The target is a response regulator from Ahrensia, possibly a single domain of it.

Target sequence: MVLDASSVIRKVAKRILTSEDMVVVEAKNSAEAISMASAQMPDYIIVDAGMNEGQSEDLIRQLRALDRKKDAKIICCMTQVDLASMMRAKRAGADEFLLKPFDRKQLMSQFRTIRKAA

Starting minibinder sequence: MTPEEFVEAGFTAKEAEETAKKGLRLLGERPDTEEVRRARRKLRKTGKEVIAALRAQEAAENQ

Every structure and every effect on binding described here is computed, not measured.

## Design 1: A9E

The binder's Ala9, in helix 1, grazes the target's Arg91. Would A9E tighten or loosen the predicted grip?

Result: Neither, likely. Glu9 forms a salt bridge with the target's Arg88, but water competes for surface charges, which may limit the benefit. The starting sequence remains the template, the best design so far, on which new substitutions are made.

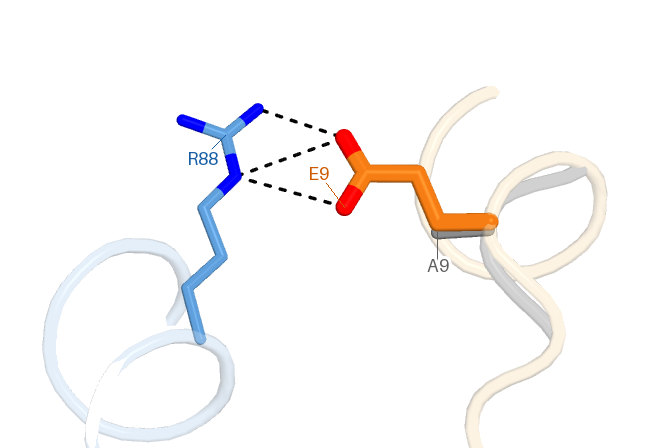
A9E beside the target's Arg88, with the old side chain gray, the new one orange and target residues blue. Only one of the repeated predictions is pictured each time, with dashes for its possible hydrogen bonds; some don't hold up in repeat predictions, and the text doesn't count them.

## Design 2: R55K and A56E

Arg55 and Ala56, in the binder's helix 3, make no lasting target contact. With R55K and A56E, is binding predicted to be tighter or looser than the template's?

Result: Neither; it is modelled as about equal. The new side chains also stay clear of the target, and neither is kept.

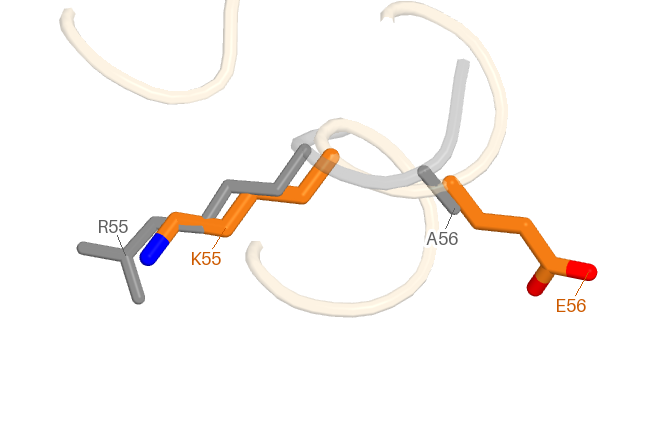
R55K and A56E, with no target residue near enough to draw.

## Design 3: A20V and E29Q

In the binder's helix 2, Ala20 brushes the target's Leu83 and Glu29 brushes its Gln106. How do A20V and E29Q change predicted affinity?

Result: They probably leave it unchanged. Val20 packs against Leu83 and Gln29 makes a backbone hydrogen bond with Gln106, yet these contacts bring no clear gain. The template stands.

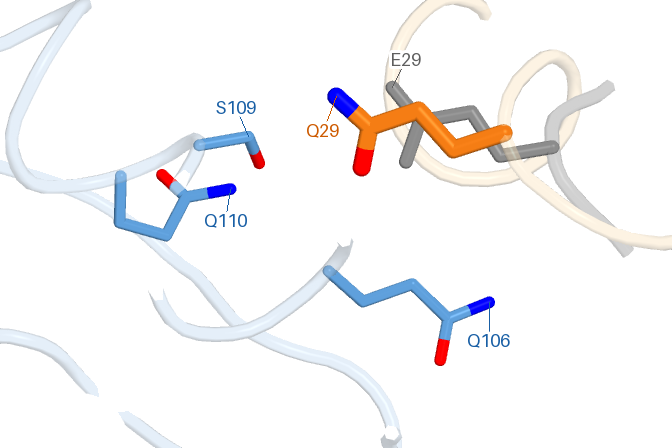
E29Q with the target's Gln106, Ser109 and Gln110.

## Design 4: E61A

Consider E61A, which removes a charge near the end of the binder's helix 3, where Glu61 has no steady target contact. Does it raise, lower or preserve computed binding?

Result: It preserves it. Ala61 is equally uninvolved in the interface and is not adopted.

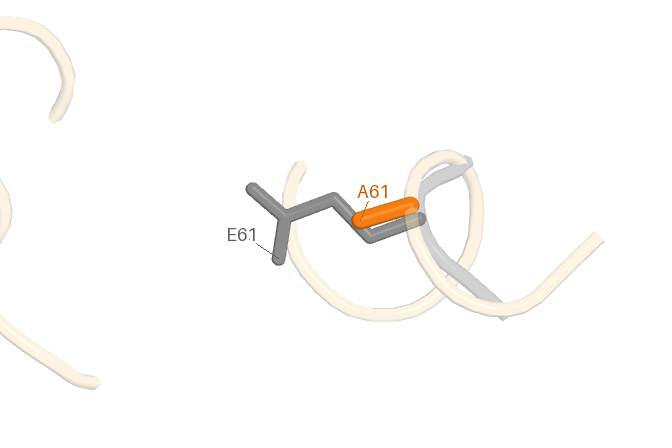
E61A, with no target residue within drawing range.

## Design 5: M1S

Met1, at the binder's N-terminus, rests against the target's Ala84. Would M1S tighten or loosen the modelled grip?

Result: Tighten it, by prediction. Ser1 only skims the target's Ala84 and Arg88, while the binder's Ala9 gains a backbone hydrogen bond with the target's Arg91. A small polar residue may suit this chain end better than a long, flexible hydrophobic one. M1S joins the template.

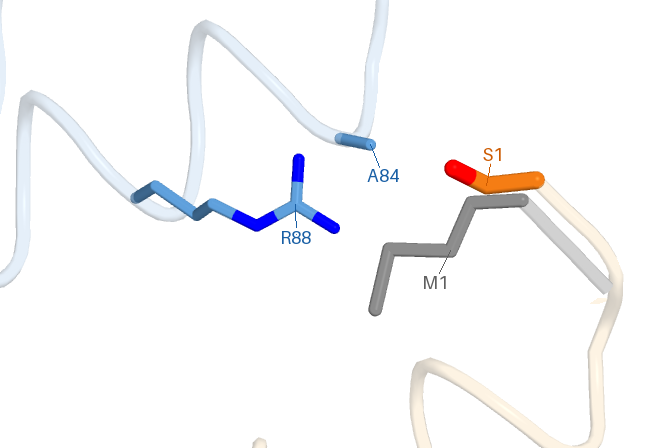
M1S with the target's Ala84 and Arg88.

## Design 6: T19M

Thr19, in the binder's helix 2, sits against the target's Leu83, Met86 and Met87. Is the T19M variant expected to bind more tightly or more loosely than the template?

Result: Far more loosely, as predicted, and no reliable bound arrangement emerges. Compact threonine probably fills a space too small for methionine, however well its hydrophobicity matches these neighbours. Thr19 stays.

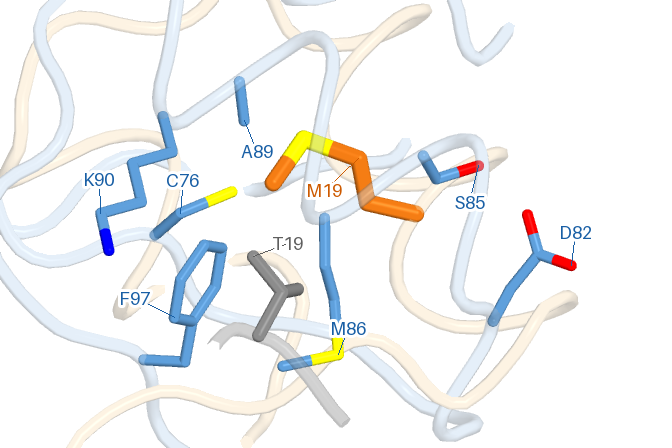
T19M laid onto the earlier design's pose, with target residues including Met86, Lys90 and Phe97.

## Design 7: V50A

Val50, in the binder's helix 3, packs against the target's Leu83. How does V50A change computed affinity?

Result: It probably raises it. Ala50 hardly reaches Leu83, but the binder's Leu43 and Thr46 now pack against that leucine, suggesting that less bulk lets helix 3 settle around it. The gain comes despite the loss of the hydrogen bond between the binder's Ala9 and the target's Arg91. V50A is carried forward.

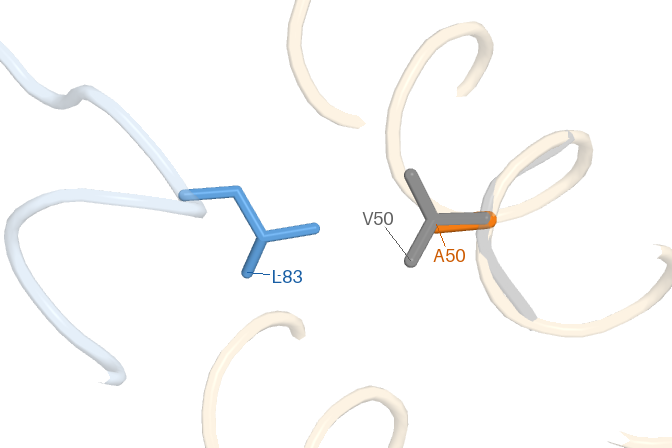
V50A with the target's Leu83.

## Design 8: T19M

Consider T19M on the template that now carries Ala50, where the binder's Thr19 still contacts the target's Leu83, Met86 and Met87. Does it raise, lower or preserve predicted binding?

Result: It lowers it sharply, again leaving the binder's placement uncertain. Trimming position 50 apparently makes no room at position 19. The template is unchanged.

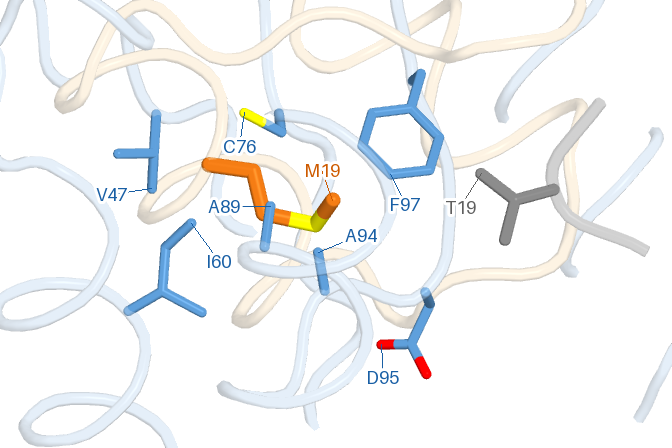
T19M overlaid on the earlier design's pose, with target residues including Ala89, Ala94 and Phe97.

## Design 9: K22V

Lys22, in the binder's helix 2, forms a salt bridge with the target's Glu96 and lies against its Phe97. Would K22V tighten or loosen the predicted grip?

Result: Neither, likely. Val22 packs against the target's Met86 and Phe97, and the binder's Arg30 gains packing with the target's Pro101. The Glu96 bridge disappears, as does one between the binder's Glu18 and the target's Lys90. Nonpolar contact seems to offset the lost charge pairs. Lys22 is retained.

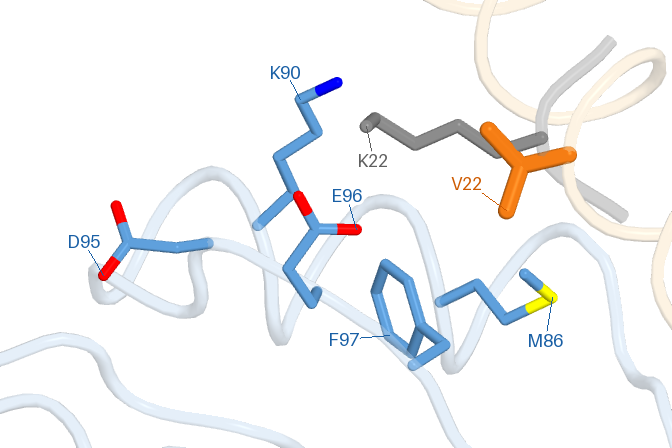
K22V with the target's Met86, Lys90, Glu96 and Phe97.

## Design 10: K22R and A50I

The binder's Lys22 contacts the target's Glu96 and Phe97, and its Ala50 lightly touches the target's Leu83. With K22R and A50I, is modelled binding tighter or looser than the template's?

Result: Looser, in the prediction. Arg22 keeps the Glu96 bridge and packs against Met86 in place of Phe97. Ile50 presses on Leu83, while the binder's Phe6 and Thr46 lose their packing there. Crowding at position 50 would agree with design 7, but Arg22 may share responsibility. Both are dropped.

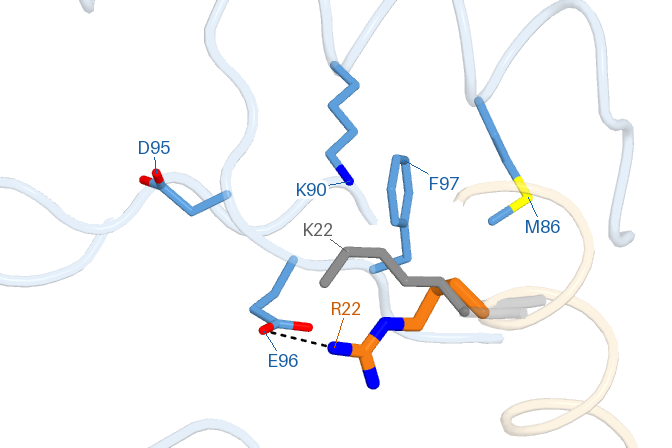
K22R with the target's Met86, Lys90, Glu96 and Phe97.

## Design 11: E15R

Glu15, in the binder's helix 2, forms a salt bridge with the target's Arg91. How does the charge reversal E15R change predicted affinity?

Result: It probably leaves it unchanged. Arg15 merely grazes the target's Met87. The binder loses the bridge, Gly10's backbone hydrogen bond with Arg91 and Glu18's bridge to the target's Lys90. In exchange, its Ala9 makes a backbone hydrogen bond with Arg91 and its Arg30 packs against the target's Pro101. These polar contacts appear replaceable, and the template stands.

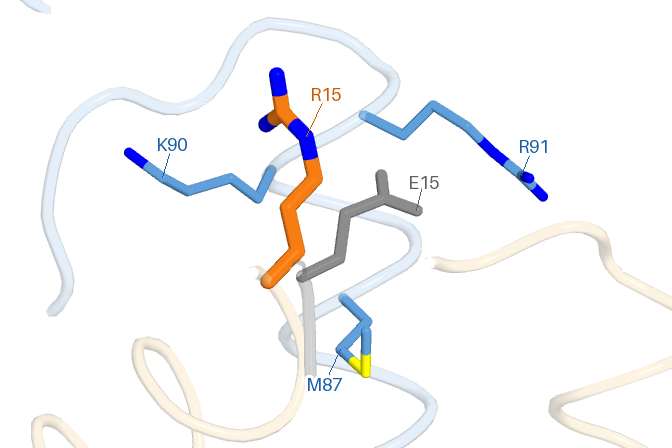
E15R with the target's Met87, Lys90 and Arg91.

## Design 12: A9E and G47A

Consider A9E with G47A. The binder's Ala9 brushes the target's Arg91, and Gly47, in helix 3, brushes the target's Leu83. Does the pair raise, lower or preserve computed binding?

Result: It raises it. Glu9 makes a salt bridge with the target's Arg88 and a backbone hydrogen bond with Arg91, while the binder's Glu15 loses its bridge to Arg91. Ala47 still only skims Leu83, but alanine favors a helix more than glycine and may steady this one. A9E alone makes little difference on the starting sequence, but neither substitution is tested alone on this template, so the credit cannot be divided. Both join the template.

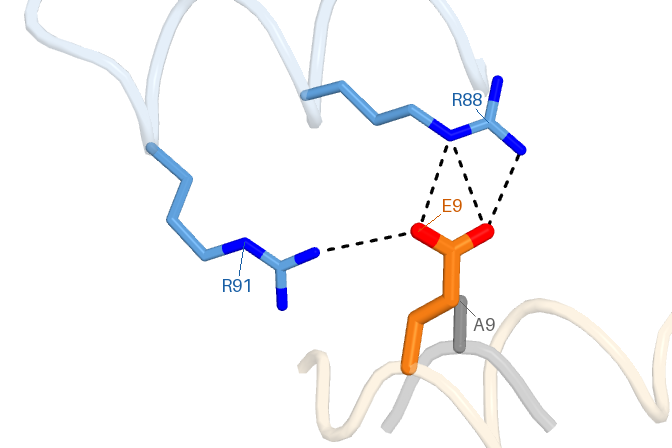
A9E with the target's Arg88 and Arg91.

## Design 13: T19M and K48E

The binder's Thr19 packs against the target's Leu83, Met86 and Met87, while Lys48, in helix 3, makes no steady target contact. Would T19M with K48E tighten or loosen the predicted grip?

Result: Loosen it greatly, as modelled. The binder shifts, with Met19 leaving Leu83 and lying against the target's Met86, Met87, Lys90 and Phe97. The binder's Arg30 loses its hydrogen bond to the target's Pro101 backbone, and Glu48 makes no lasting contact. Given designs 6 and 8, methionine's length is the likely cause. Neither is kept.

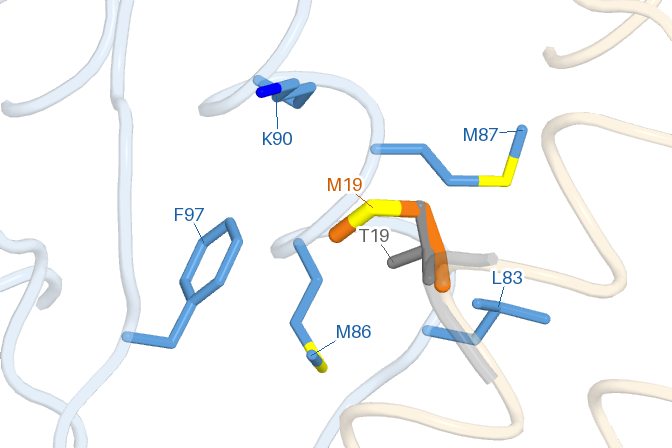
T19M with the target's Leu83, Met86, Met87, Lys90 and Phe97.

## Design 14: A20F and K42R

The binder's Ala20 lightly touches the target's Leu83, and Lys42, in helix 3, has no steady partner on the target. With A20F and K42R, is binding expected to be tighter or looser than the template's?

Result: Neither; it is predicted to be about the same. Despite its size, Phe20 only grazes Leu83, and Arg42 just reaches the target's Gln80 and Val81. Position 20 seems to tolerate bulk without rewarding it. The template stands.

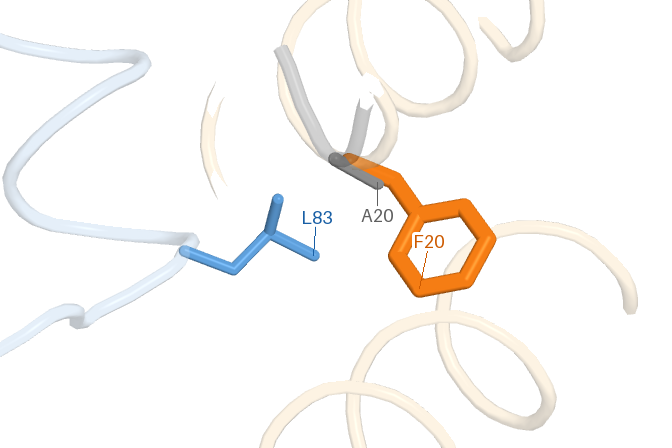
A20F with the target's Leu83.

## Design 15: A13S and T19M

In the binder's helix 2, Ala13 has no lasting target contact, while Thr19 meets the target's Leu83, Met86 and Met87. How do A13S and T19M change computed affinity?

Result: They probably lower it steeply, and no dependable complex is found. Met19 alone has this effect on earlier templates, so Ser13 need not be involved. Both are discarded.

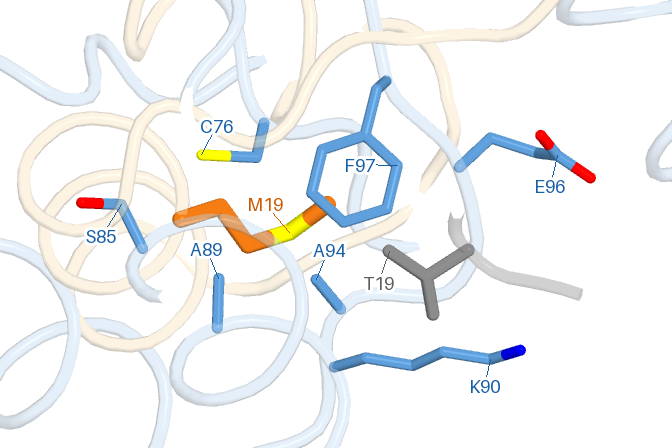
T19M placed on the earlier design's pose, with target residues including Lys90, Glu96 and Phe97.

## Design 16: E8D and K42R

Consider E8D in the binder's helix 1 and K42R in its helix 3, where neither original residue steadily touches the target. Does the pair raise, lower or preserve predicted binding?

Result: It preserves it. Both substitutions conserve charge and neither makes a lasting contact. The template is unchanged.

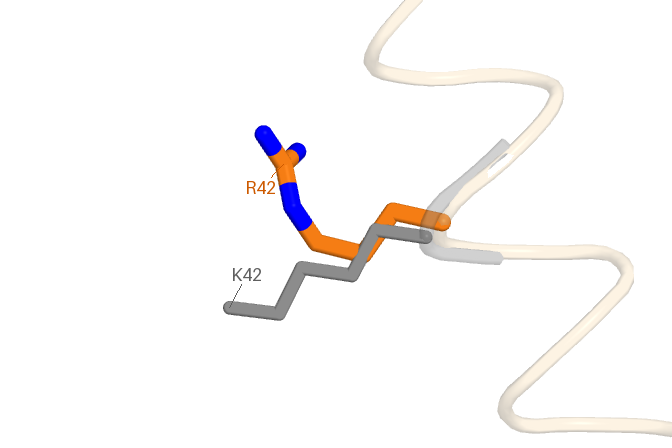
K42R, with no target residue close enough to show.

## Design 17: E15L and T46N

The binder's Glu15 now only brushes the target's Met87, while Thr46, in helix 3, packs against the target's Leu83. Would E15L with T46N tighten or loosen the modelled grip?

Result: Neither, likely. Leu15 packs against the target's Met87 and Lys90, whereas the more polar Asn46 scarcely meets Leu83. The gain and loss may cancel, or both may be minor. Neither is adopted.

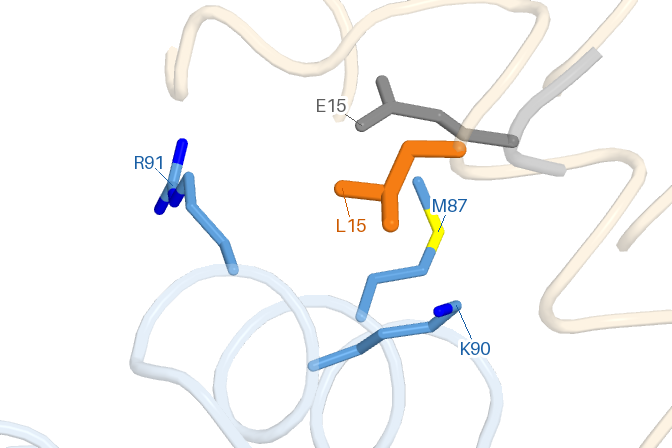
E15L with the target's Met87, Lys90 and Arg91.

## Design 18: F6R and E9D

In the binder's helix 1, Phe6 packs against the target's Leu83, Ala84 and Met87, and Glu9 engages the target's Arg88 and Arg91. With F6R and E9D, is predicted binding tighter or looser than the template's?

Result: Much looser, as computed. Arg6 makes no steady target contact, and the shorter Asp9 keeps the backbone hydrogen bond with Arg91 but loses the Arg88 bridge. Replacing an aromatic ring with a charge on a hydrophobic patch is probably the larger cost, since earlier templates manage without that bridge, though the two effects are not separated. Neither is kept.

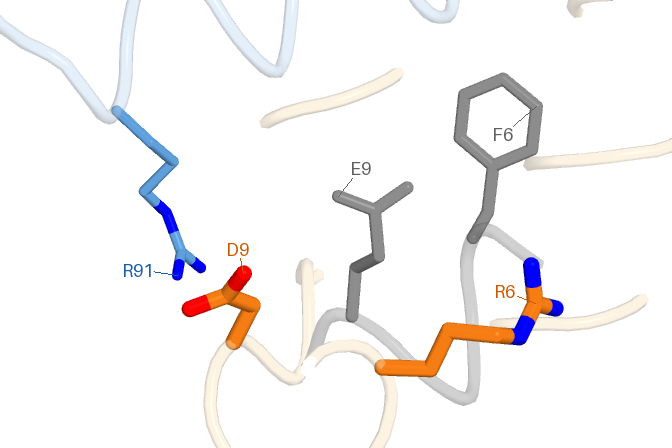
F6R and E9D, with the old binder laid onto the new pose and the target's Arg91 drawn.

## What the predictions favor

The best design overall is design 12, which carries M1S, A9E, G47A and V50A and is predicted to bind far better than the start.

Final sequence: STPEEFVEEGFTAKEAEETAKKGLRLLGERPDTEEVRRARRKLRKTAKEAIAALRAQEAAENQ

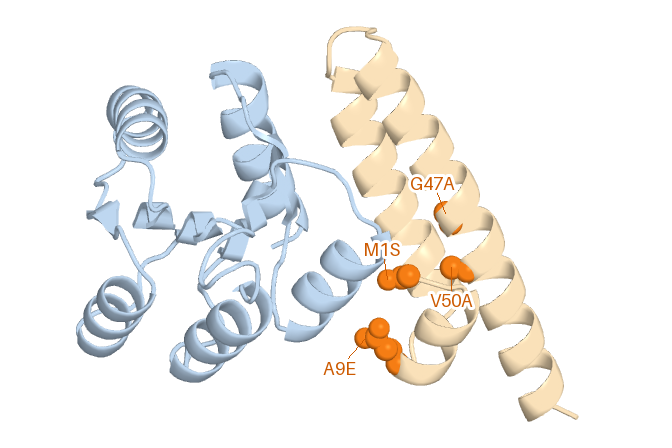
The whole final complex, with the target pale blue, the binder pale orange and the side chains that differ from the start as orange spheres.

The predictions favor close nonpolar packing around the target's Leu83, Met86 and Met87. The binder supplies aromatic Phe6 and Phe11, small Ala16 and compact Thr19, with Leu43 and Thr46 flanking Leu83. Its Leu26 covers the target's Phe97 and Leu99, its Leu27 meets the target's Val81, and its Arg30 hydrogen-bonds to the backbone of the target's Lys100 and Pro101. Of these, positions 11, 16, 26, 27, 30 and 43 are never varied, so their roles rest on modelled contacts alone.

Small side chains are favored at binder positions 1 and 50, as is Ala47 together with Glu9, which faces the target's Arg88 and Arg91. Other charge pairs look negotiable, since positions 15 and 22 accept quite different chemistry, and substitutions away from the interface make little difference.

Above all, the predictions argue against methionine at binder position 19. With less certainty, because each comes paired with another substitution, they also argue against a charged residue in place of Phe6 and a bulky one at position 50.